# Side-chain replacements in a nanobody against a calcium-mediated lectin domain

The target is a calcium-mediated lectin domain-containing protein from Chromobacteriaceae.

Target sequence: MAEIKQTFGGAGGALQGVNMSGSQVTFYWGDALVNITVGSTSYGGNTKGLQSLTVTMPNDGVVILKKMQARTNQGYMVVSYLEFDLSGSIKKVGNFNANSATLEAMDGCQITFTGISSGGLIDRLQYRILPS

Starting nanobody, numbered sequentially along the chain: QVQLQESGGGLVQPGGSLRLSCAASGSISDNHAIGWYRQTPGNQRELVATIIAGRLLLYADSLKGRFTISRENAENTVYLQMNSLKPEDTAIYYCKYTENWGDPDAPVYWGQGTQVTVSS

A model of the two together, with the target as the first chain:
Amino acid sequence: MAEIKQTFGGAGGALQGVNMSGSQVTFYWGDALVNITVGSTSYGGNTKGLQSLTVTMPNDGVVILKKMQARTNQGYMVVSYLEFDLSGSIKKVGNFNANSATLEAMDGCQITFTGISSGGLIDRLQYRILPS
Amino acid sequence: QVQLQESGGGLVQPGGSLRLSCAASGSISDNHAIGWYRQTPGNQRELVATIIAGRLLLYADSLKGRFTISRENAENTVYLQMNSLKPEDTAIYYCKYTENWGDPDAPVYWGQGTQVTVSS
Repeated sequence: MAEIKQTFGGAGGALQGVNMSGSQVTFYWGDALVNITVGSTSYGGNTKGLQSLTVTMPNDGVVILKKMQARTNQGYMVVSYLEFDLSGSIKKVGNFNANSATLEAMDGCQITFTGISSGGLIDRLQYRILPS
Repeated sequence: QVQLQESGGGLVQPGGSLRLSCAASGSISDNHAIGWYRQTPGNQRELVATIIAGRLLLYADSLKGRFTISRENAENTVYLQMNSLKPEDTAIYYCKYTENWGDPDAPVYWGQGTQVTVSS
């Protein structure tokens, strides 16, 4: 089966490969996503005072993608919202805005996250769409 | 080698609705995108919405939830439902097929364009 790799977000930051399988992953956000910490490795900006959500990713790293959003921050697109189903539980991080650029996944769209591009914020996410 | 057949444009009053249709035929790849771009005179074509790999629905900002992209499950036909139309939505709407989304060297195909006019 052909592997389908996609990105969502802006062109900023340097893309770094990640493997979230079996890891604790913490998402931090203010007005947009600021930091994602995968195990002991942090990507993005300063987490002080931010909202956060910690999940334990499945051993195969597979979640069901529901939605991502991006917004412009000072001329640069950044990731502002992420929604996914983790083993039957809907996880939502960031700030949903009906006017933001939106990626919506059809039902049952299984993915693994494969990359994060960041600076002071999360610029884009890379993910692989699994065969259905 | 992909052929695109567009339909559904026309003249509509502000507040009205239109549904655009684009059917793709030929050698369709697994990681294609079919979607809609629009262009006003003097400006670049801008993304409106696209379906990637038959599973991901990508919407540009500033649509304010007024436009919905969808597809038929068994066909490579995508629809753009445009509601609450405003004069600023007046443009030529182009169907675009992108082979292997994310590959800048992959072929792209454009439809001939369909005019949408929202009377001022």

All structures and binding changes here are computer predictions, not laboratory measurements.

## N31D and I52N

Q: I'm worried N31D and I52N might wreck binding. Should I be?

A: Yes, binding is predicted to worsen greatly. In the starting nanobody, which is the working design, Asn31 of CDR1 rests against target Ile4 and hydrogen-bonds to Gln6, while Ile52 of CDR2 only grazes target Gln6 and Leu103. The variant has no reliable placement on the target. Aspartate's inability to donate a side-chain hydrogen bond may contribute.

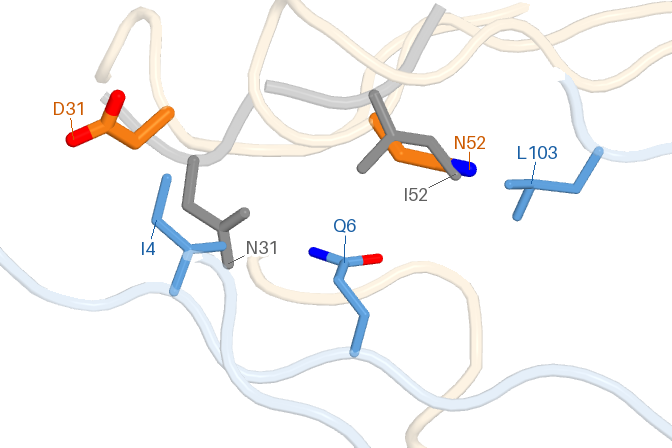
N31D and I52N near target Ile4, Gln6 and Leu103, with old side chains gray, new ones orange and target residues blue. In every panel, a dashed line is a polar contact in that particular model; the discussion ignores those that don't recur across predictions.

## I51V and L56P

Q: Which binds more tightly, the I51V/L56P variant or the working design?

A: The working design, by a wide predicted margin. Binder Ile51 has no steady contact, but Leu56 in CDR2 nestles among target Leu103, Ala105, Tyr127 and Ile129. Proline has less reach and restricts the backbone, which may explain why the variant finds no convincing pose.

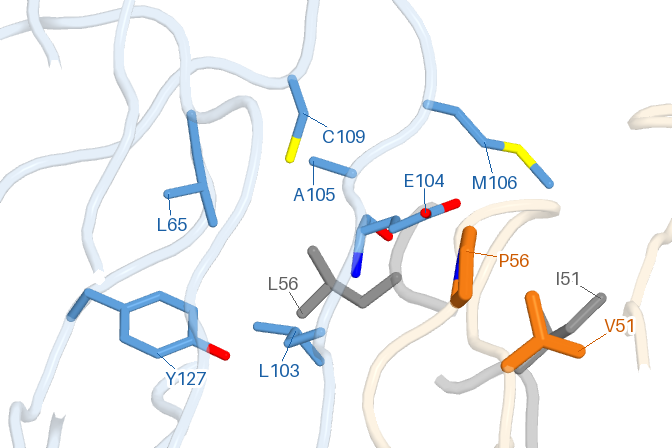
I51V and L56P, overlaid on the working design's pose, near target Leu103, Ala105 and Tyr127.

## L56D and L58Y

Q: Are L56D and L58Y neutral for binding?

A: No, they are predicted to be very detrimental, leaving the binding position uncertain. Aspartate would bring a charge into the greasy patch around binder Leu56, which is probably costly. Tyrosine adds bulk and a hydroxyl where binder Leu58 meets target Phe8 and Leu103.

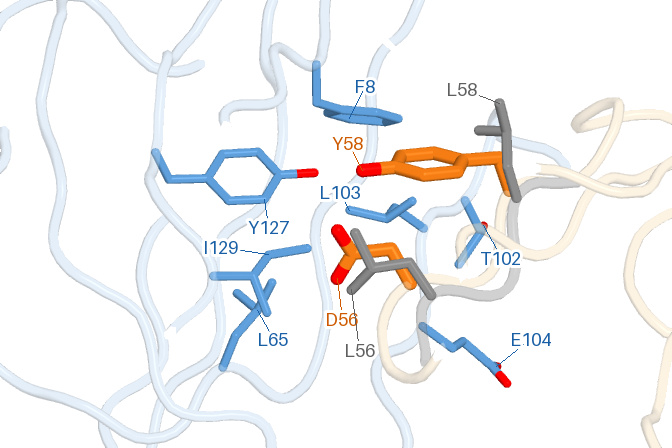
L56D and L58Y, overlaid on the working design's pose, near target Phe8, Leu103, Tyr127 and Ile129.

## L58S and W101Q

Q: Should I worry that L58S and W101Q might spoil binding?

A: Yes, a large loss is predicted, and no dependable complex emerges. Serine is probably too small and polar to cover target Phe8 and Leu103 as binder Leu58 does. The other replacement removes CDR3's Trp101, which hydrogen-bonds to target Gln6, so the two effects cannot be separated.

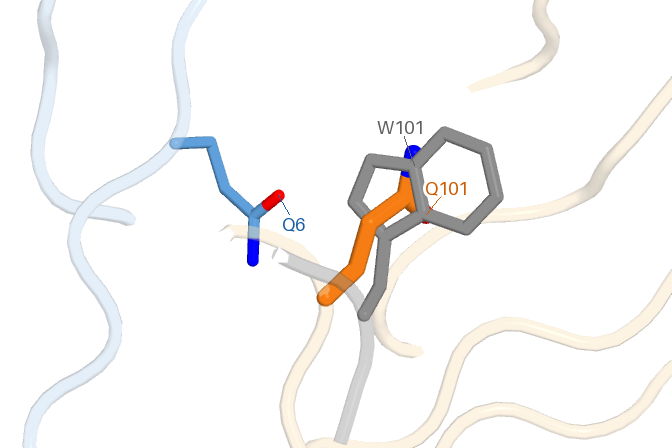
W101Q beside target Gln6.

## I52W, L56Y and Y59F

Q: How does the I52W/L56Y/Y59F variant compare with the working design?

A: It is predicted to bind far less tightly, and its pose is unresolved. Binder Tyr59 bonds to target Thr102 backbone to backbone, which phenylalanine could also do. Crowding seems a likelier problem, since large rings replace both the lightly engaged Ile52 and the well-surrounded Leu56 of the binder.

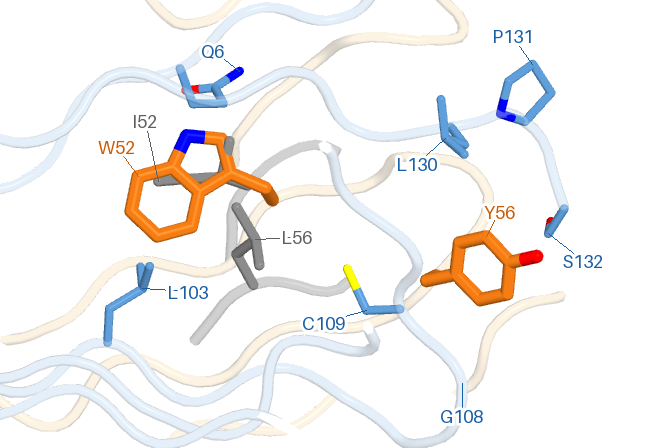
I52W and L56Y, overlaid on the working design's pose, with target Gln6, Leu103, Cys109 and Leu130.

## R55N, L58F and W101D

Q: Do R55N, L58F and W101D leave binding unchanged?

A: No, together they are predicted to weaken it severely. Arg55 in CDR2 pairs its backbone with target Met106, lies along Cys109 and Ile129, and hydrogen-bonds to the backbone of Leu130. Asparagine may be too short to span these. With no trustworthy pose and two accompanying replacements, the result is no verdict on any single one.

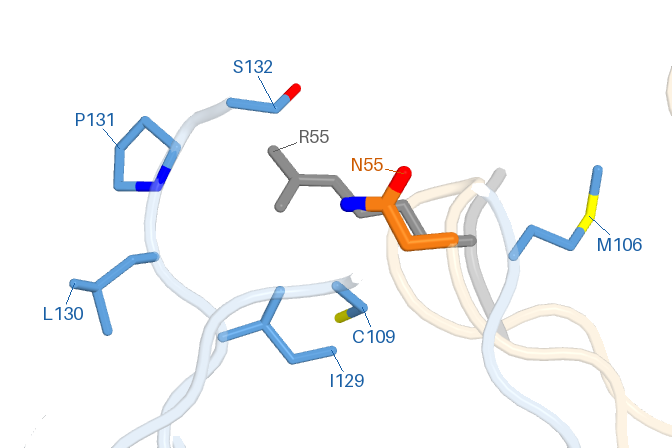
R55N near target Met106, Cys109, Ile129 and Leu130.

## I52K and R55I

Q: Could I52K and R55I wreck binding?

A: Yes, binding is expected to fall sharply, and the variant does not dock convincingly. Isoleucine offers a nonpolar surface but lacks the hydrogen-bonding tip that binder Arg55 can extend toward target Leu130. Lysine at binder position 52 also puts a charge near the nonpolar target Leu103. Either could hurt.

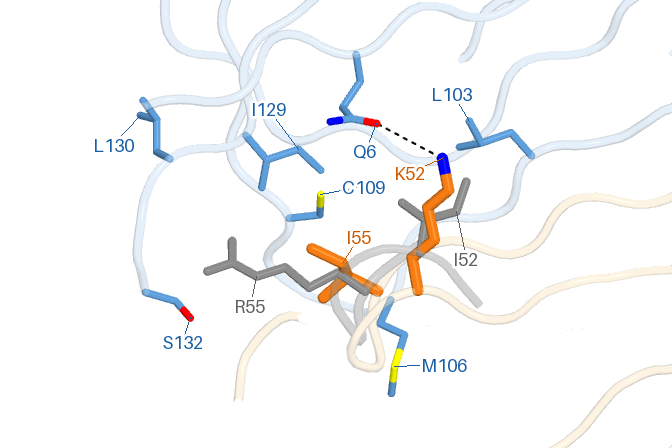
I52K and R55I with target Gln6, Leu103, Cys109, Ile129 and Leu130.

## L57I and L58K

Q: Compare the L57I/L58K variant with the working design: which holds the target better?

A: The working design is predicted to hold it much better, and the variant's placement is doubtful. Binder Leu57 bonds to target Glu104 through the backbone, which isoleucine shares. Lysine is the likelier culprit, as it brings a charge to the spot where binder Leu58 covers target Phe8 and Leu103.

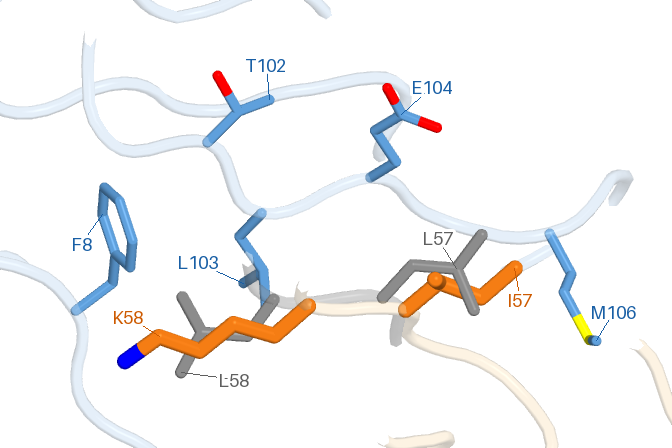
L57I and L58K near target Phe8, Leu103 and Glu104.

## G54V, R55F and L58I

Q: Is the combination of G54V, R55F and L58I neutral?

A: No, it is modelled as highly detrimental, with no settled pose. Binder Gly54 only brushes target Met106, but valine may stiffen the CDR2 loop there. Phenylalanine cannot reproduce binder Arg55's side-chain hydrogen bonding, and isoleucine reshapes the surface facing target Phe8 and Leu103.

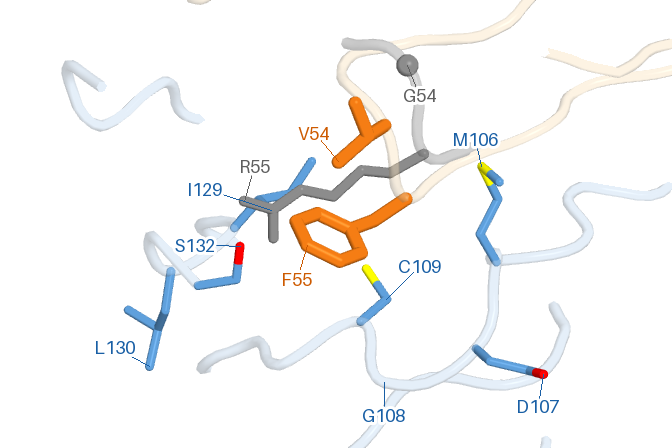
G54V and R55F near target Met106, Cys109, Ile129 and Leu130.

## L56W and Y59Q

Q: I'm uneasy about L56W and Y59Q. Should I be?

A: Yes, predicted binding is far worse, and the variant cannot be placed reliably. Glutamine at binder position 59 could keep the backbone bond to target Thr102. Tryptophan, though hydrophobic, may be too bulky for the space binder Leu56 fills among target Leu103, Ala105, Tyr127 and Ile129.

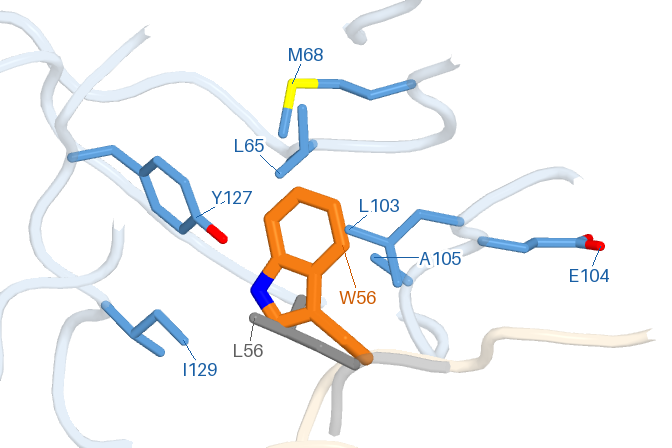
L56W among target Leu103, Ala105, Tyr127 and Ile129.

## L56M, L57I and W101D

Q: Which is the tighter binder, the L56M/L57I/W101D variant or the working design?

A: The working design, by a clear predicted margin. Binder Met56 keeps leucine's partners and also reaches target Leu65 and Cys109, suggesting that a flexible nonpolar chain can fit. Binder Ile57 retains the backbone bond to target Glu104. Binder Asp101 trades the hydrogen bond to target Gln6 for simple contact, and bonds to the backbones of Lys5 and Thr7.

Elsewhere, binder Ile52 settles against target Gln6, and binder Asn100 bonds to target Glu3's backbone. However, binder Ala53, Arg55 and Arg71 lose their packing with target Ile4, Ile129 and Met106, respectively. Those losses may outweigh the gains.

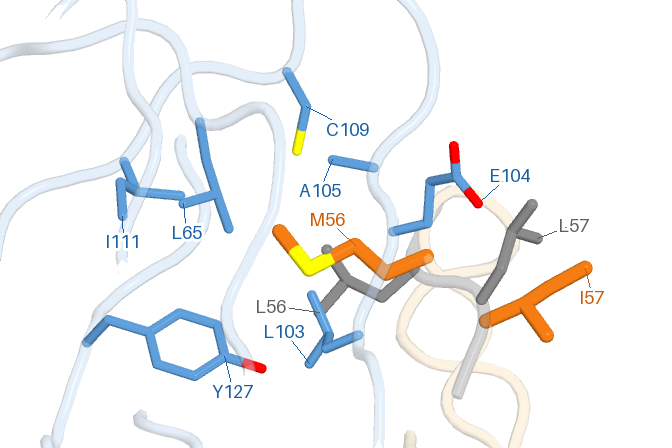
L56M and L57I with target Leu65, Leu103, Glu104, Cys109 and Tyr127.

## I51G and Y59R

Q: Are I51G and Y59R neutral as far as binding goes?

A: No, they are predicted to be beneficial, and this variant becomes the working design. Binder Arg59 keeps tyrosine's backbone bond to target Thr102, then adds another hydrogen bond and close contact with that residue. A long chain with a polar tip plausibly suits threonine, which has both a methyl and a hydroxyl.

Binder Leu57 also gains contact with target Met106. Gly51, like the isoleucine before it, has no steady target contact, but it could help indirectly, so the credit belongs to the pair.

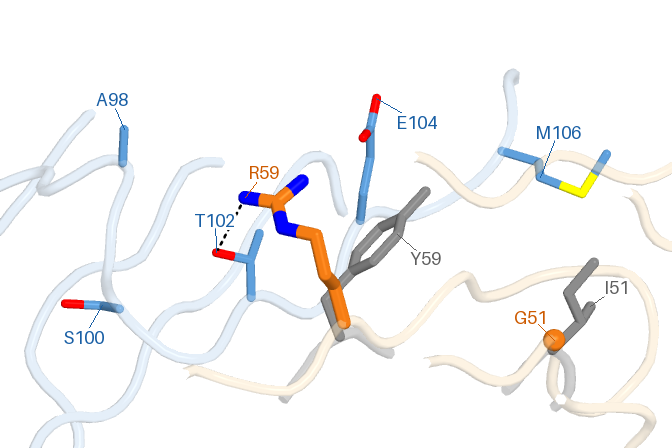
I51G and Y59R with target Ala98, Thr102, Glu104 and Met106.

## L58I and R59H

Q: I'm worried L58I and R59H might wreck binding. Should I be?

A: Yes, a steep decline is predicted. Binder Leu58 now rests only on target Leu103, and isoleucine adds Phe8. Binder His59, however, keeps just the backbone bond to target Thr102, giving up arginine's extra bond and packing. That loss may matter most, although neither replacement is tried alone.

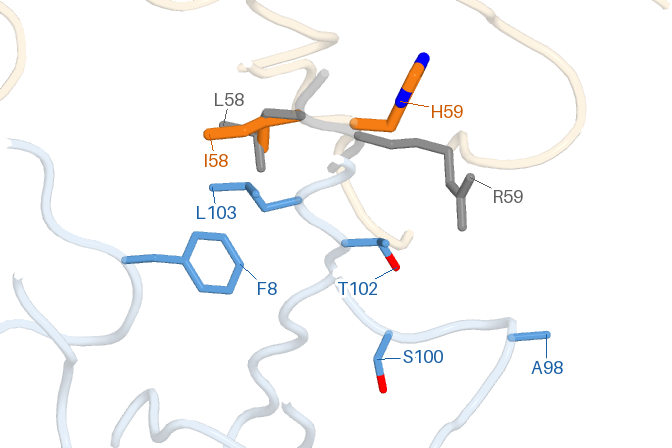
L58I and R59H near target Phe8, Thr102 and Leu103.

## D30L, G54R and L58F

Q: Which binds more tightly, the D30L/G54R/L58F variant or the working design?

A: The variant is predicted to, and it becomes the working design with all three replacements. In CDR1, Asp30 only skims target Met1, Ala2 and Ile4, whereas Leu30 sits against Ala2 and Ile4, a natural match for a nonpolar chain. Binder Phe58 extends leucine's contact with target Leu103 to Phe8, Ala101 and Thr102. Binder Arg54, like glycine, hardly meets target Met106.

Binder Leu56 also gains target Gln6, while binder Asn31 lets go of target Ile4. Broader hydrophobic coverage is the likely benefit, though no replacement is isolated. L58F's earlier poor showing may therefore reflect its companions, R55N and W101D.

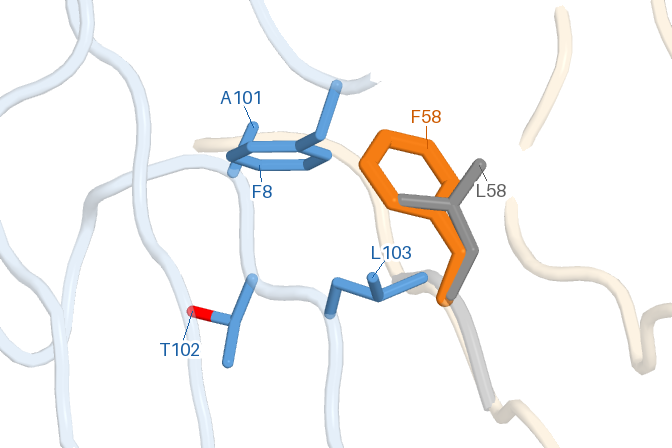
L58F beside target Phe8, Ala101, Thr102 and Leu103.

## R55S and L56I

Q: Are R55S and L56I neutral changes?

A: No, they are predicted to be very harmful, and no credible pose remains. Binder Arg55 now bonds to the backbones of target Gly108 and Leu130 while lying along Cys109 and Ile129, a reach serine probably cannot match. Isoleucine branches closer to the backbone than binder Leu56 and may fit its patch less well.

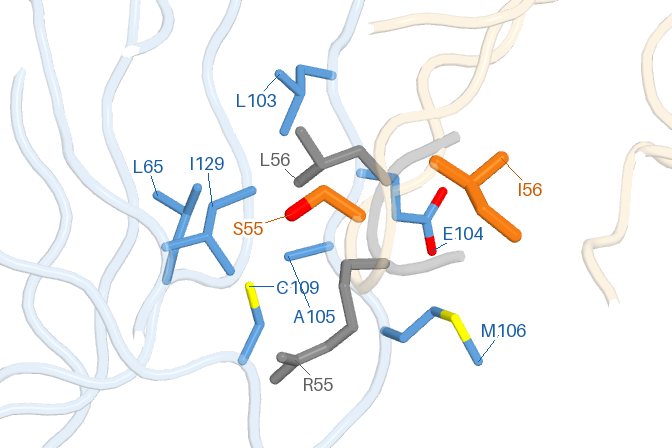
R55S and L56I with target Leu103, Ala105, Met106, Cys109 and Ile129.

## I52E, F58P and R59K

Q: Should I fear for binding with I52E, F58P and R59K?

A: Yes, it is expected to suffer badly, with the complex left ill-defined. Proline removes binder Phe58's ring and may distort the strand paired with the target. Lysine retains binder Arg59's charge but perhaps not its bonds to target Thr102 and, in this working design, Ala98's backbone. Glutamate at binder position 52 adds a charge near target Leu103.

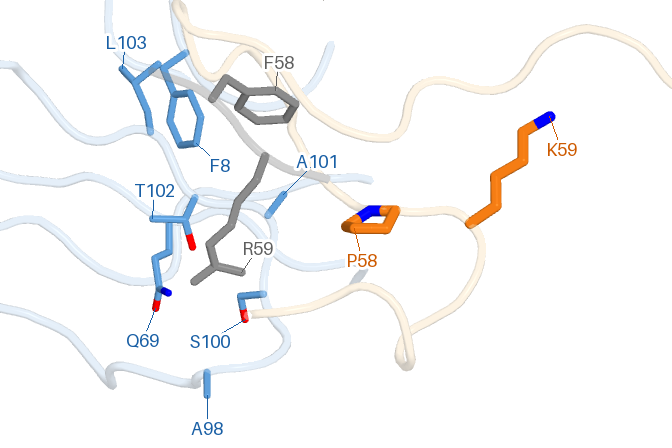
F58P and R59K, overlaid on the working design's pose, near target Phe8, Ala98, Thr102 and Leu103.

## L30Y and N31Y

Q: Compare the L30Y/N31Y variant with the working design: which binds better?

A: The working design, and the predicted gap is large. Binder Tyr30 abandons leucine's contacts with target Ala2 and Ile4 and merely brushes Pro131. Binder Tyr31 leans on target Glu3 instead of bonding to Gln6, and binder Leu56 loses Gln6 too. The paired rings seem too large to preserve CDR1's fit.

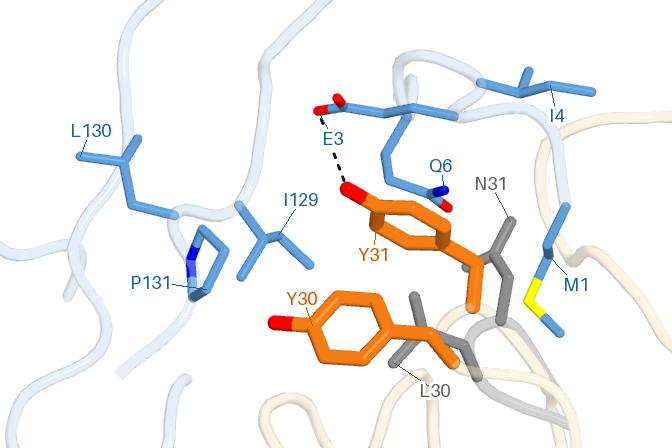
L30Y and N31Y with target Glu3, Ile4, Gln6 and Pro131.

## A53T, L56I and F58Y

Q: Is the A53T/L56I/F58Y combination neutral?

A: No, these modest-looking replacements are predicted to be strongly detrimental. Binder Thr53 loses alanine's contact with target Ile4 and only grazes Gln6. Binder Ile56 keeps target Leu103, Ala105 and Ile129 but drops Gln6 and Tyr127. Binder Tyr58 keeps target Phe8 and Ala101 but drops Thr102 and Leu103.

Binder Leu30 also shifts from target Ala2 and Ile4 to Met1, while binder Asn31 regains target Ile4. Small changes in shape apparently add up to a looser fit.

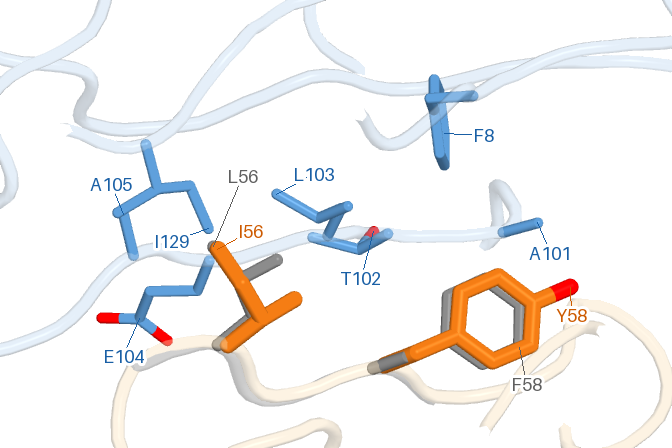
L56I and F58Y with target Phe8, Ala101, Leu103, Ala105 and Ile129.

## What this target wants from a binder

The best design carries D30L, I51G, G54R, L58F and Y59R. Its interface is modelled with confidence, and it is predicted to bind far better than the starting nanobody.

Final sequence: QVQLQESGGGLVQPGGSLRLSCAASGSISLNHAIGWYRQTPGNQRELVATGIARRLLFRADSLKGRFTISRENAENTVYLQMNSLKPEDTAIYYCKYTENWGDPDAPVYWGQGTQVTVSS

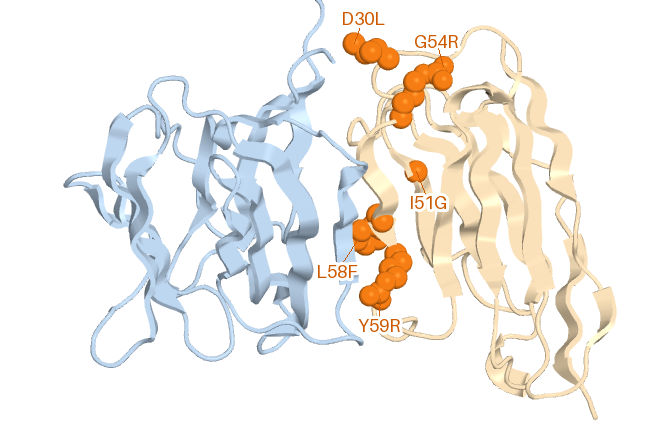
The whole final complex, with the target pale blue, the binder pale orange and side chains that differ from the start as orange spheres.

The predictions favor an interface built on CDR2, with the backbones of binder residues 55, 57 and 59 paired with target Met106, Glu104 and Thr102. Arginine is favored at both ends of this stretch, where its length and polar tip serve together. Binder Arg55 reaches target Gly108, Cys109, Ile129 and Leu130, and binder Arg59 engages target Thr102 and Ala98.

Between them, the models prefer well-fitted hydrophobic side chains: binder Leu56 in the patch around target Leu103, Ala105, Tyr127 and Ile129, and binder Phe58 over target Phe8 and Leu103. Near the target's N-terminus, they favor nonpolar binder Leu30 and small Ala53 against target Ile4, with binder Asn31 bonding to target Gln6. The framework's Asp61 and Lys64 add contact with the target stretch from Asn99 to Ala101. Binder Gly51 and Arg54 accompany the gains without an evident role of their own.

The predictions discourage charge or proline at binder positions 56 and 58, large rings at 56, paired tyrosines at 30 and 31, and giving up either interface arginine. Even leucine-to-isoleucine swaps appear only in variants predicted to bind worse. Because every variant combines replacements, these preferences remain inferences about individual positions.